Researcher: The target is a lipid-binding hydrolase from Flavobacterium. Its sequence is: MREIYFFMKKYYYLIITAFLLISCTEDVKFNTPAFQGLKNNVFWRAQNYTAYTKTNGDLIIEGGLGVDAVSLKLPSPTPKTYILGVDNLTTASYLNRFTADTPEFATGTNKGSGQIVITEFNAEKMTISGTFRFNAPNTDDKDLENPSVTFTEGVFYKIPYTPTANF

The starting design is a 65-residue minibinder: SMEEMMREFAGFLRDVINGEVEASEEQKVEARAILLDIRYFEENGVSFSEIQQKVAELFLEVQNQ

Predicted starting complex, target first:
Amino acid sequence: MREIYFFMKKYYYLIITAFLLISCTEDVKFNTPAFQGLKNNVFWRAQNYTAYTKTNGDLIIEGGLGVDAVSLKLPSPTPKTYILGVDNLTTASYLNRFTADTPEFATGTNKGSGQIVITEFNAEKMTISGTFRFNAPNTDDKDLENPSVTFTEGVFYKIPYTPTANF
Amino acid sequence: SMEEMMREFAGFLRDVINGEVEASEEQKVEARAILLDIRYFEENGVSFSEIQQKVAELFLEVQNQ
Repeated sequence: MREIYFFMKKYYYLIITAFLLISCTEDVKFNTPAFQGLKNNVFWRAQNYTAYTKTNGDLIIEGGLGVDAVSLKLPSPTPKTYILGVDNLTTASYLNRFTADTPEFATGTNKGSGQIVITEFNAEKMTISGTFRFNAPNTDDKDLENPSVTFTEGVFYKIPYTPTANF
Repeated sequence: SMEEMMREFAGFLRDVINGEVEASEEQKVEARAILLDIRYFEENGVSFSEIQQKVAELFLEVQNQ
């Protein structure tokens, strides 16, 4: 009894909102994918996103906002933690087409750091979810004005995928 | 008020992420995504109604486990 009272007081608005949601007879689905995070501590949200598996088994997860994009490459869709900055099989990159130079930032063997975590790969619903964070150096080592990019608090949630999109 | 509701929503989402509310790892990913929507509400173009519905659906999901 006391525990129920504290639970109801703690989550009062949620309980009311959930009751109203249950009372709705329409089957409204809020299955909104998300690909977002903080680019150099500034909110960044992809407007377009895609995921696909190549025939060699590589998984590509990409999200873009106008002229820029984040691309995550993994050797498999298996749910686990993939470490960045140690090889070229698991990489994260950021491309910005805003300037004519089109600077690109990428992790690779002994370049950058971070991780990608796949929390779910759902073959029945054809979706993939997880988190990411990375620091990636500029691939042009002569660009001293933009030496690196950092993404933190990155999430990709229920991103739809197509197994053979590159073909 | 909307501010009070958003504060409670954020509290619940943090409880999910921190493990105080039992949830799957995918449910924690959704919680992280919604928490960003709340934190950057003024900038991201997501409506309050959409945030409210996402949080309530997650709340119902974790209660059903």

Where does it sit?

Modeller: Binder helices 1 and 3 lie against a largely hydrophobic target stretch from Phe7 to Ile22, and helix 3 also reaches the loop around Phe30. Helix 2 and the following loop cover target strands bearing Gln36, Phe43 and Tyr157. All structures and binding changes here are computed predictions, not laboratory measurements.

Researcher: What does the first trial, E4Y+E57A, do?

Modeller: The pair is predicted to bind more weakly. In helix 1, Tyr4 still rests against target Tyr13 but lacks the hydrogen bond Glu4 makes. In helix 3, Ala57 retains contact with target Phe30. Elsewhere, binder Glu8 loses its hold on target Tyr11 and Tyr12, while binder Val21 and Leu36 gain contacts. Neither mutation can be blamed alone.

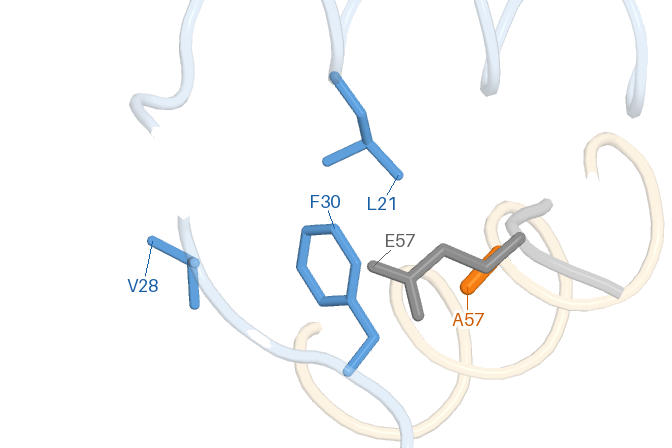
E57A near target Leu21, Val28 and Phe30, with the old side chain gray, the new one orange and target residues blue. Only one of the repeated predictions is pictured each time, with dashes for its possible hydrogen bonds; the description keeps to bonds found in a majority of the models.

Researcher: What about F9I in helix 1?

Modeller: It ranks far worse. Phe9 packs against target Leu14, which isoleucine only grazes, suggesting that the ring's reach matters. Hydrogen bonds from binder Glu30 to target Tyr157 and binder Gln52 to target Thr17 also disappear.

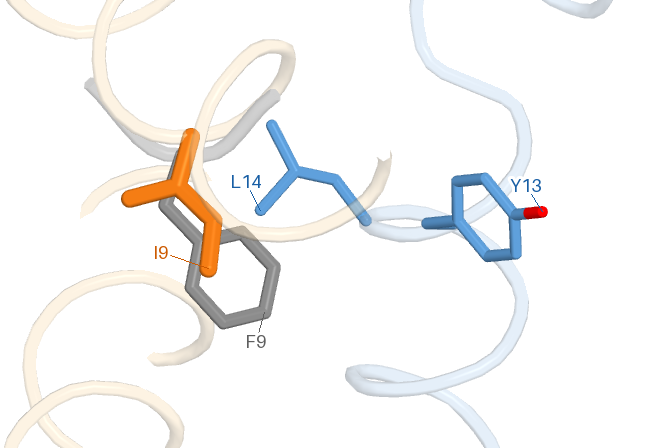
F9I beside target Tyr13 and Leu14.

Researcher: And L36H+N44Q, in helix 2 and the following loop?

Modeller: The modelled interaction gets much weaker. Leu36 lightly touches a patch including target Leu38 and Phe43, and Asn44 leans on Phe43. The variant has no reliable placement, so its contacts are unknown. Polar histidine may suit that greasy patch poorly, but the mutations aren't separated.

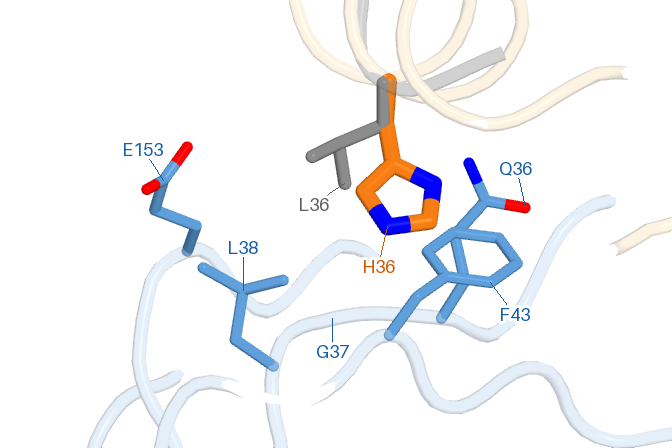
L36H overlaid on the earlier design's pose, near target Gln36, Leu38 and Phe43.

Researcher: How does K54M in helix 3 fare?

Modeller: It is predicted to bind more tightly and becomes the current lead. Lys54 lies against target Thr32, whereas Met54 just brushes target Phe30. An uncharged side chain may be more comfortable beside that ring, though so slight a contact hardly explains the gain.

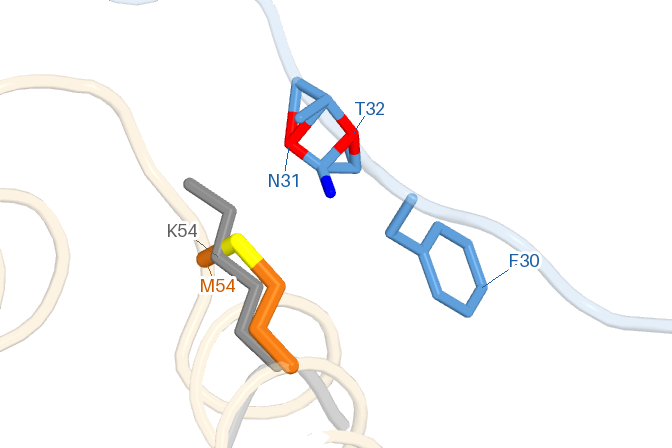
K54M beside target Phe30, Asn31 and Thr32.

Researcher: What happens with F12Y in helix 1?

Modeller: It gives a much poorer predicted binder. Binder Phe12 nestles against target Tyr11 and Leu14, while the variant cannot be placed with confidence. Tyrosine adds only a hydroxyl, which may be costly to bury without a hydrogen-bonding partner.

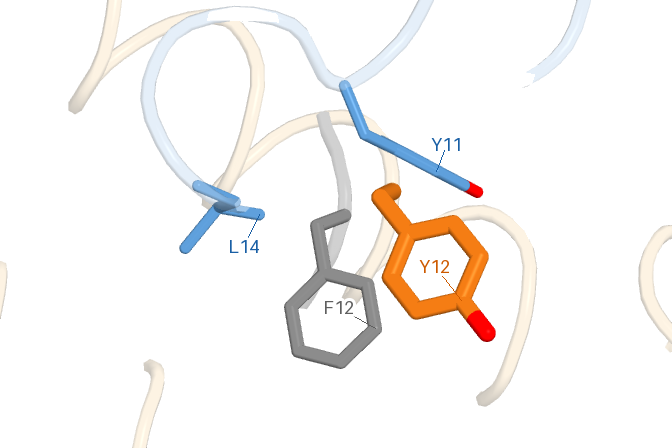
F12Y overlaid on the earlier design's pose, beside target Tyr11 and Leu14.

Researcher: And I38M in helix 2?

Modeller: This is predicted to destabilize the complex greatly. Ile38 has no consistent target contact, and the variant's pose is uncertain, so contacts don't explain it. Isoleucine might support the binder's own fold.

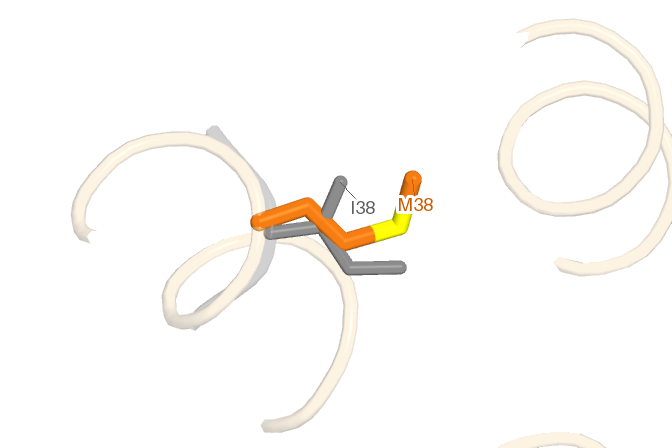
I38M, with no target residue close enough to draw.

Researcher: What does N44S do in the loop?

Modeller: It ranks better, so Ser44 joins Met54 in the current lead. Both asparagine and serine touch target Phe43, leaving the reason unclear. The smaller side chain may let the loop settle more easily.

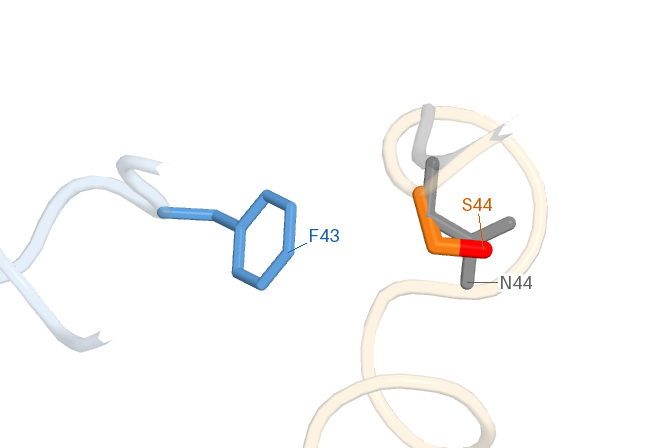
N44S beside target Phe43.

Researcher: How about E4R+A33I, in helices 1 and 2?

Modeller: Predicted binding is far weaker. In the current lead, Glu4 hydrogen-bonds to target Tyr13, and the backbone of Ala33 to target Gln36. No dependable arrangement emerges for the variant. The charge reversal, the added bulk or both could be responsible.

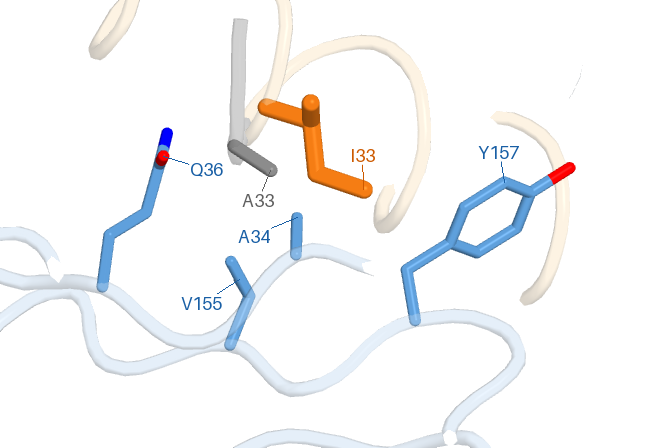
A33I among target Ala34, Gln36, Val155 and Tyr157.

Researcher: What comes of D37Q in helix 2?

Modeller: The modelled interaction weakens sharply. Asp37 makes a hydrogen bond to target Gln36 and a salt bridge with target Arg45. The variant's contacts are unresolved, but neutral glutamine cannot form that bridge, and its extra length may also matter.

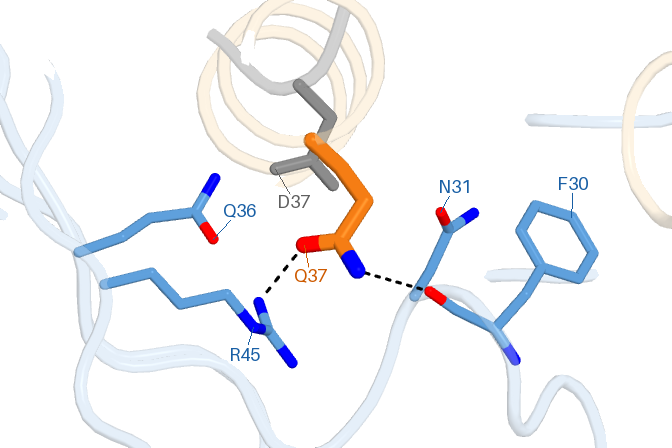
D37Q near target Phe30, Asn31, Gln36 and Arg45.

Researcher: And A33L, on its own?

Modeller: It ranks far below the current lead, with no trustworthy pose. Ala33's backbone bond to target Gln36 implies a close approach, which a larger side chain could obstruct. That also fits the trial containing isoleucine here.

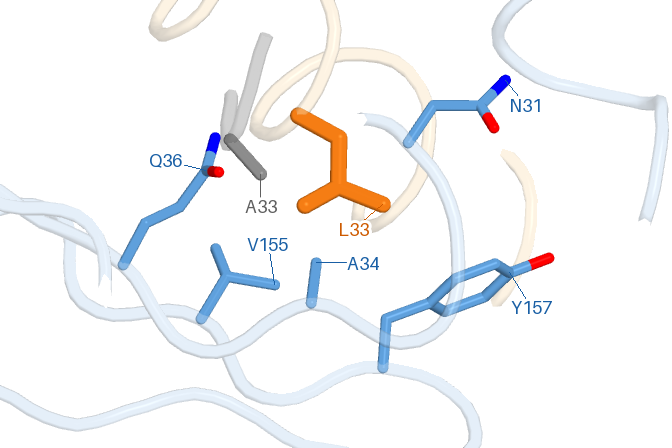
A33L among target Ala34, Gln36, Val155 and Tyr157.

Researcher: What does D37E do?

Modeller: It is predicted to bind much more weakly, and its placement is unclear. Glutamate keeps the charge but adds a methylene, so charge alone seems insufficient. Aspartate's shorter reach probably suits target Gln36 and Arg45.

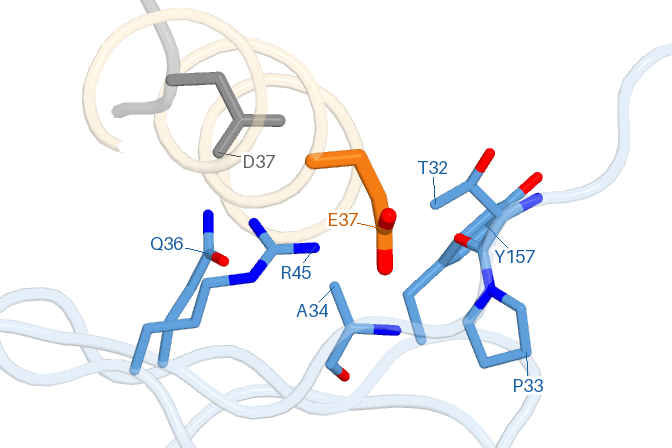
D37E overlaid on the earlier design's pose, near target Gln36, Arg45 and Tyr157.

Researcher: How does L36A turn out?

Modeller: It is a far poorer predicted binder. In the current lead, binder Leu36 rests on target Gln36. The variant has no convincing pose, but alanine presumably leaves a gap. A need for hydrophobic bulk would fit the histidine trial too.

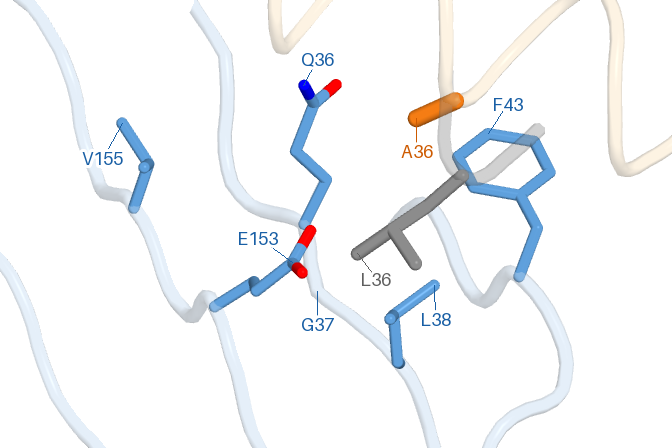
L36A near target Gln36, Leu38, Phe43 and Val155.

Researcher: And D37W?

Modeller: The complex is predicted to be strongly destabilized. Tryptophan's contacts can't be assigned, but its large neutral ring cannot replace aspartate's salt bridge to target Arg45 and may crowd target Gln36. Like glutamine and glutamate, it may simply be too big.

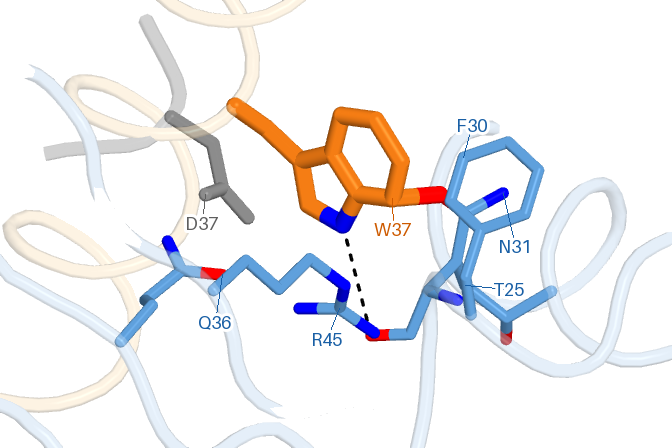
D37W near target Phe30, Gln36 and Arg45.

Researcher: What about V55I in helix 3?

Modeller: That ranks much worse. Val55 sits against target Leu14, as do binder Phe9 and Phe12. The variant finds no well-defined position, perhaps because this cluster has no room for another carbon.

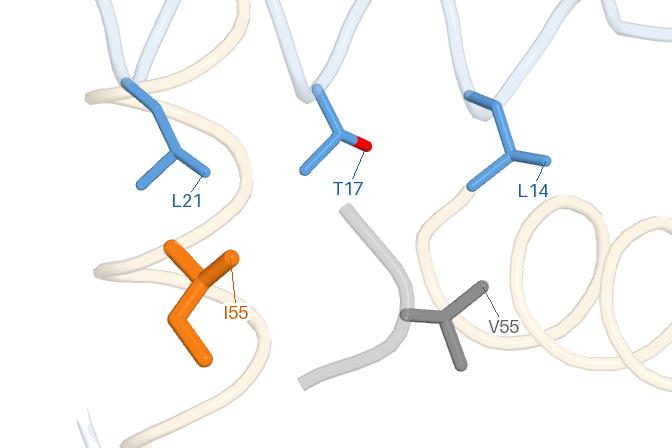
V55I overlaid on the earlier design's pose, beside target Leu14, Thr17 and Leu21.

Researcher: What follows from E26L+E43Q, in helix 2 and the loop?

Modeller: The modelled interaction gets stronger, and both mutations enter the current lead. Glu26 hydrogen-bonds to target Thr119 and Ser129 and pairs with Lys158, but lies near the negative charge of Glu120. Leu26 gives up those bonds while still packing against target Glu120 and Tyr157. Binder residue 43 touches target Phe43 either way. Contacts from binder Glu25 to target Thr119 and binder Gln63 to target Phe7 are lost. Relief of charge repulsion may outweigh these losses, although neither mutation is tested alone.

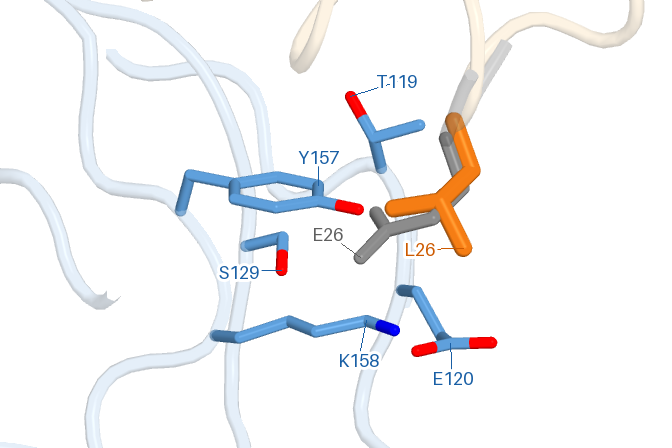
E26L near target Thr119, Glu120, Ser129, Tyr157 and Lys158.

Researcher: And M5I in helix 1?

Modeller: Predicted binding is essentially unchanged, so the current lead keeps Met5. Methionine touches target Tyr13 and isoleucine makes no lasting target contact, which suggests that this packing contributes little.

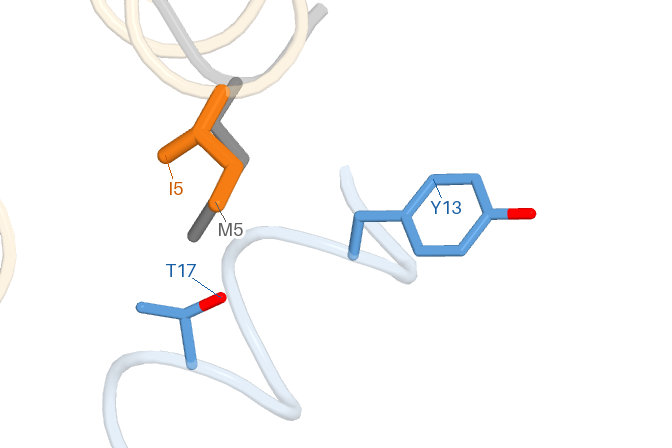
M5I near target Tyr13 and Thr17.

Researcher: Which design is best overall?

Modeller: The one carrying E26L+E43Q+N44S+K54M, which ranks far better than the start and has a confidently predicted interface. In it, Met54 packs against target Phe30 and Thr32, and Ser44 makes a backbone hydrogen bond to target Arg45. Its sequence is: SMEEMMREFAGFLRDVINGEVEASELQKVEARAILLDIRYFEQSGVSFSEIQQMVAELFLEVQNQ

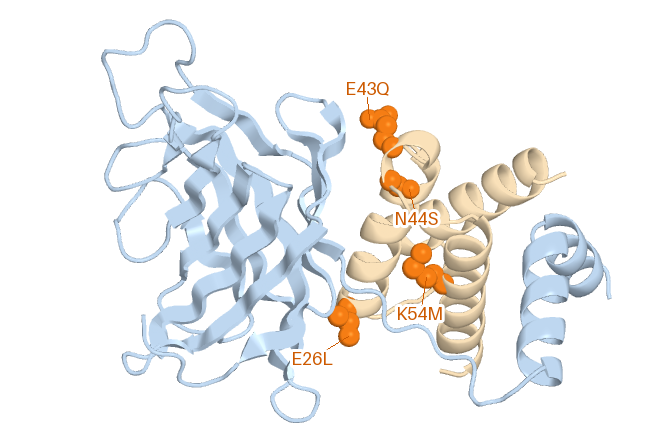
The final complex, with the target pale blue, the binder pale orange and side chains that differ from the start as orange spheres.

Researcher: So what does this target want from a binder?

Modeller: Around target Leu14, the predictions favor a closely fitted hydrophobic cluster of binder Phe9, Phe12 and Val55. Even an added hydroxyl at 12 or carbon at 55 is strongly disfavored. Around target Gln36 and Arg45, they favor a small alanine at binder position 33, leucine's bulk at 36 and a short, negative aspartate at 37.

Toward the edges, they favor uncharged binder residues: methionine at 54, serine at 44, and leucine at 26 together with glutamine at 43. They argue against enlarging 33 or 37, shrinking 9 or 36, and possibly placing an acid beside target Glu120. They also caution against treating a residue like binder Ile38 as free to change just because it makes no steady contact with the target.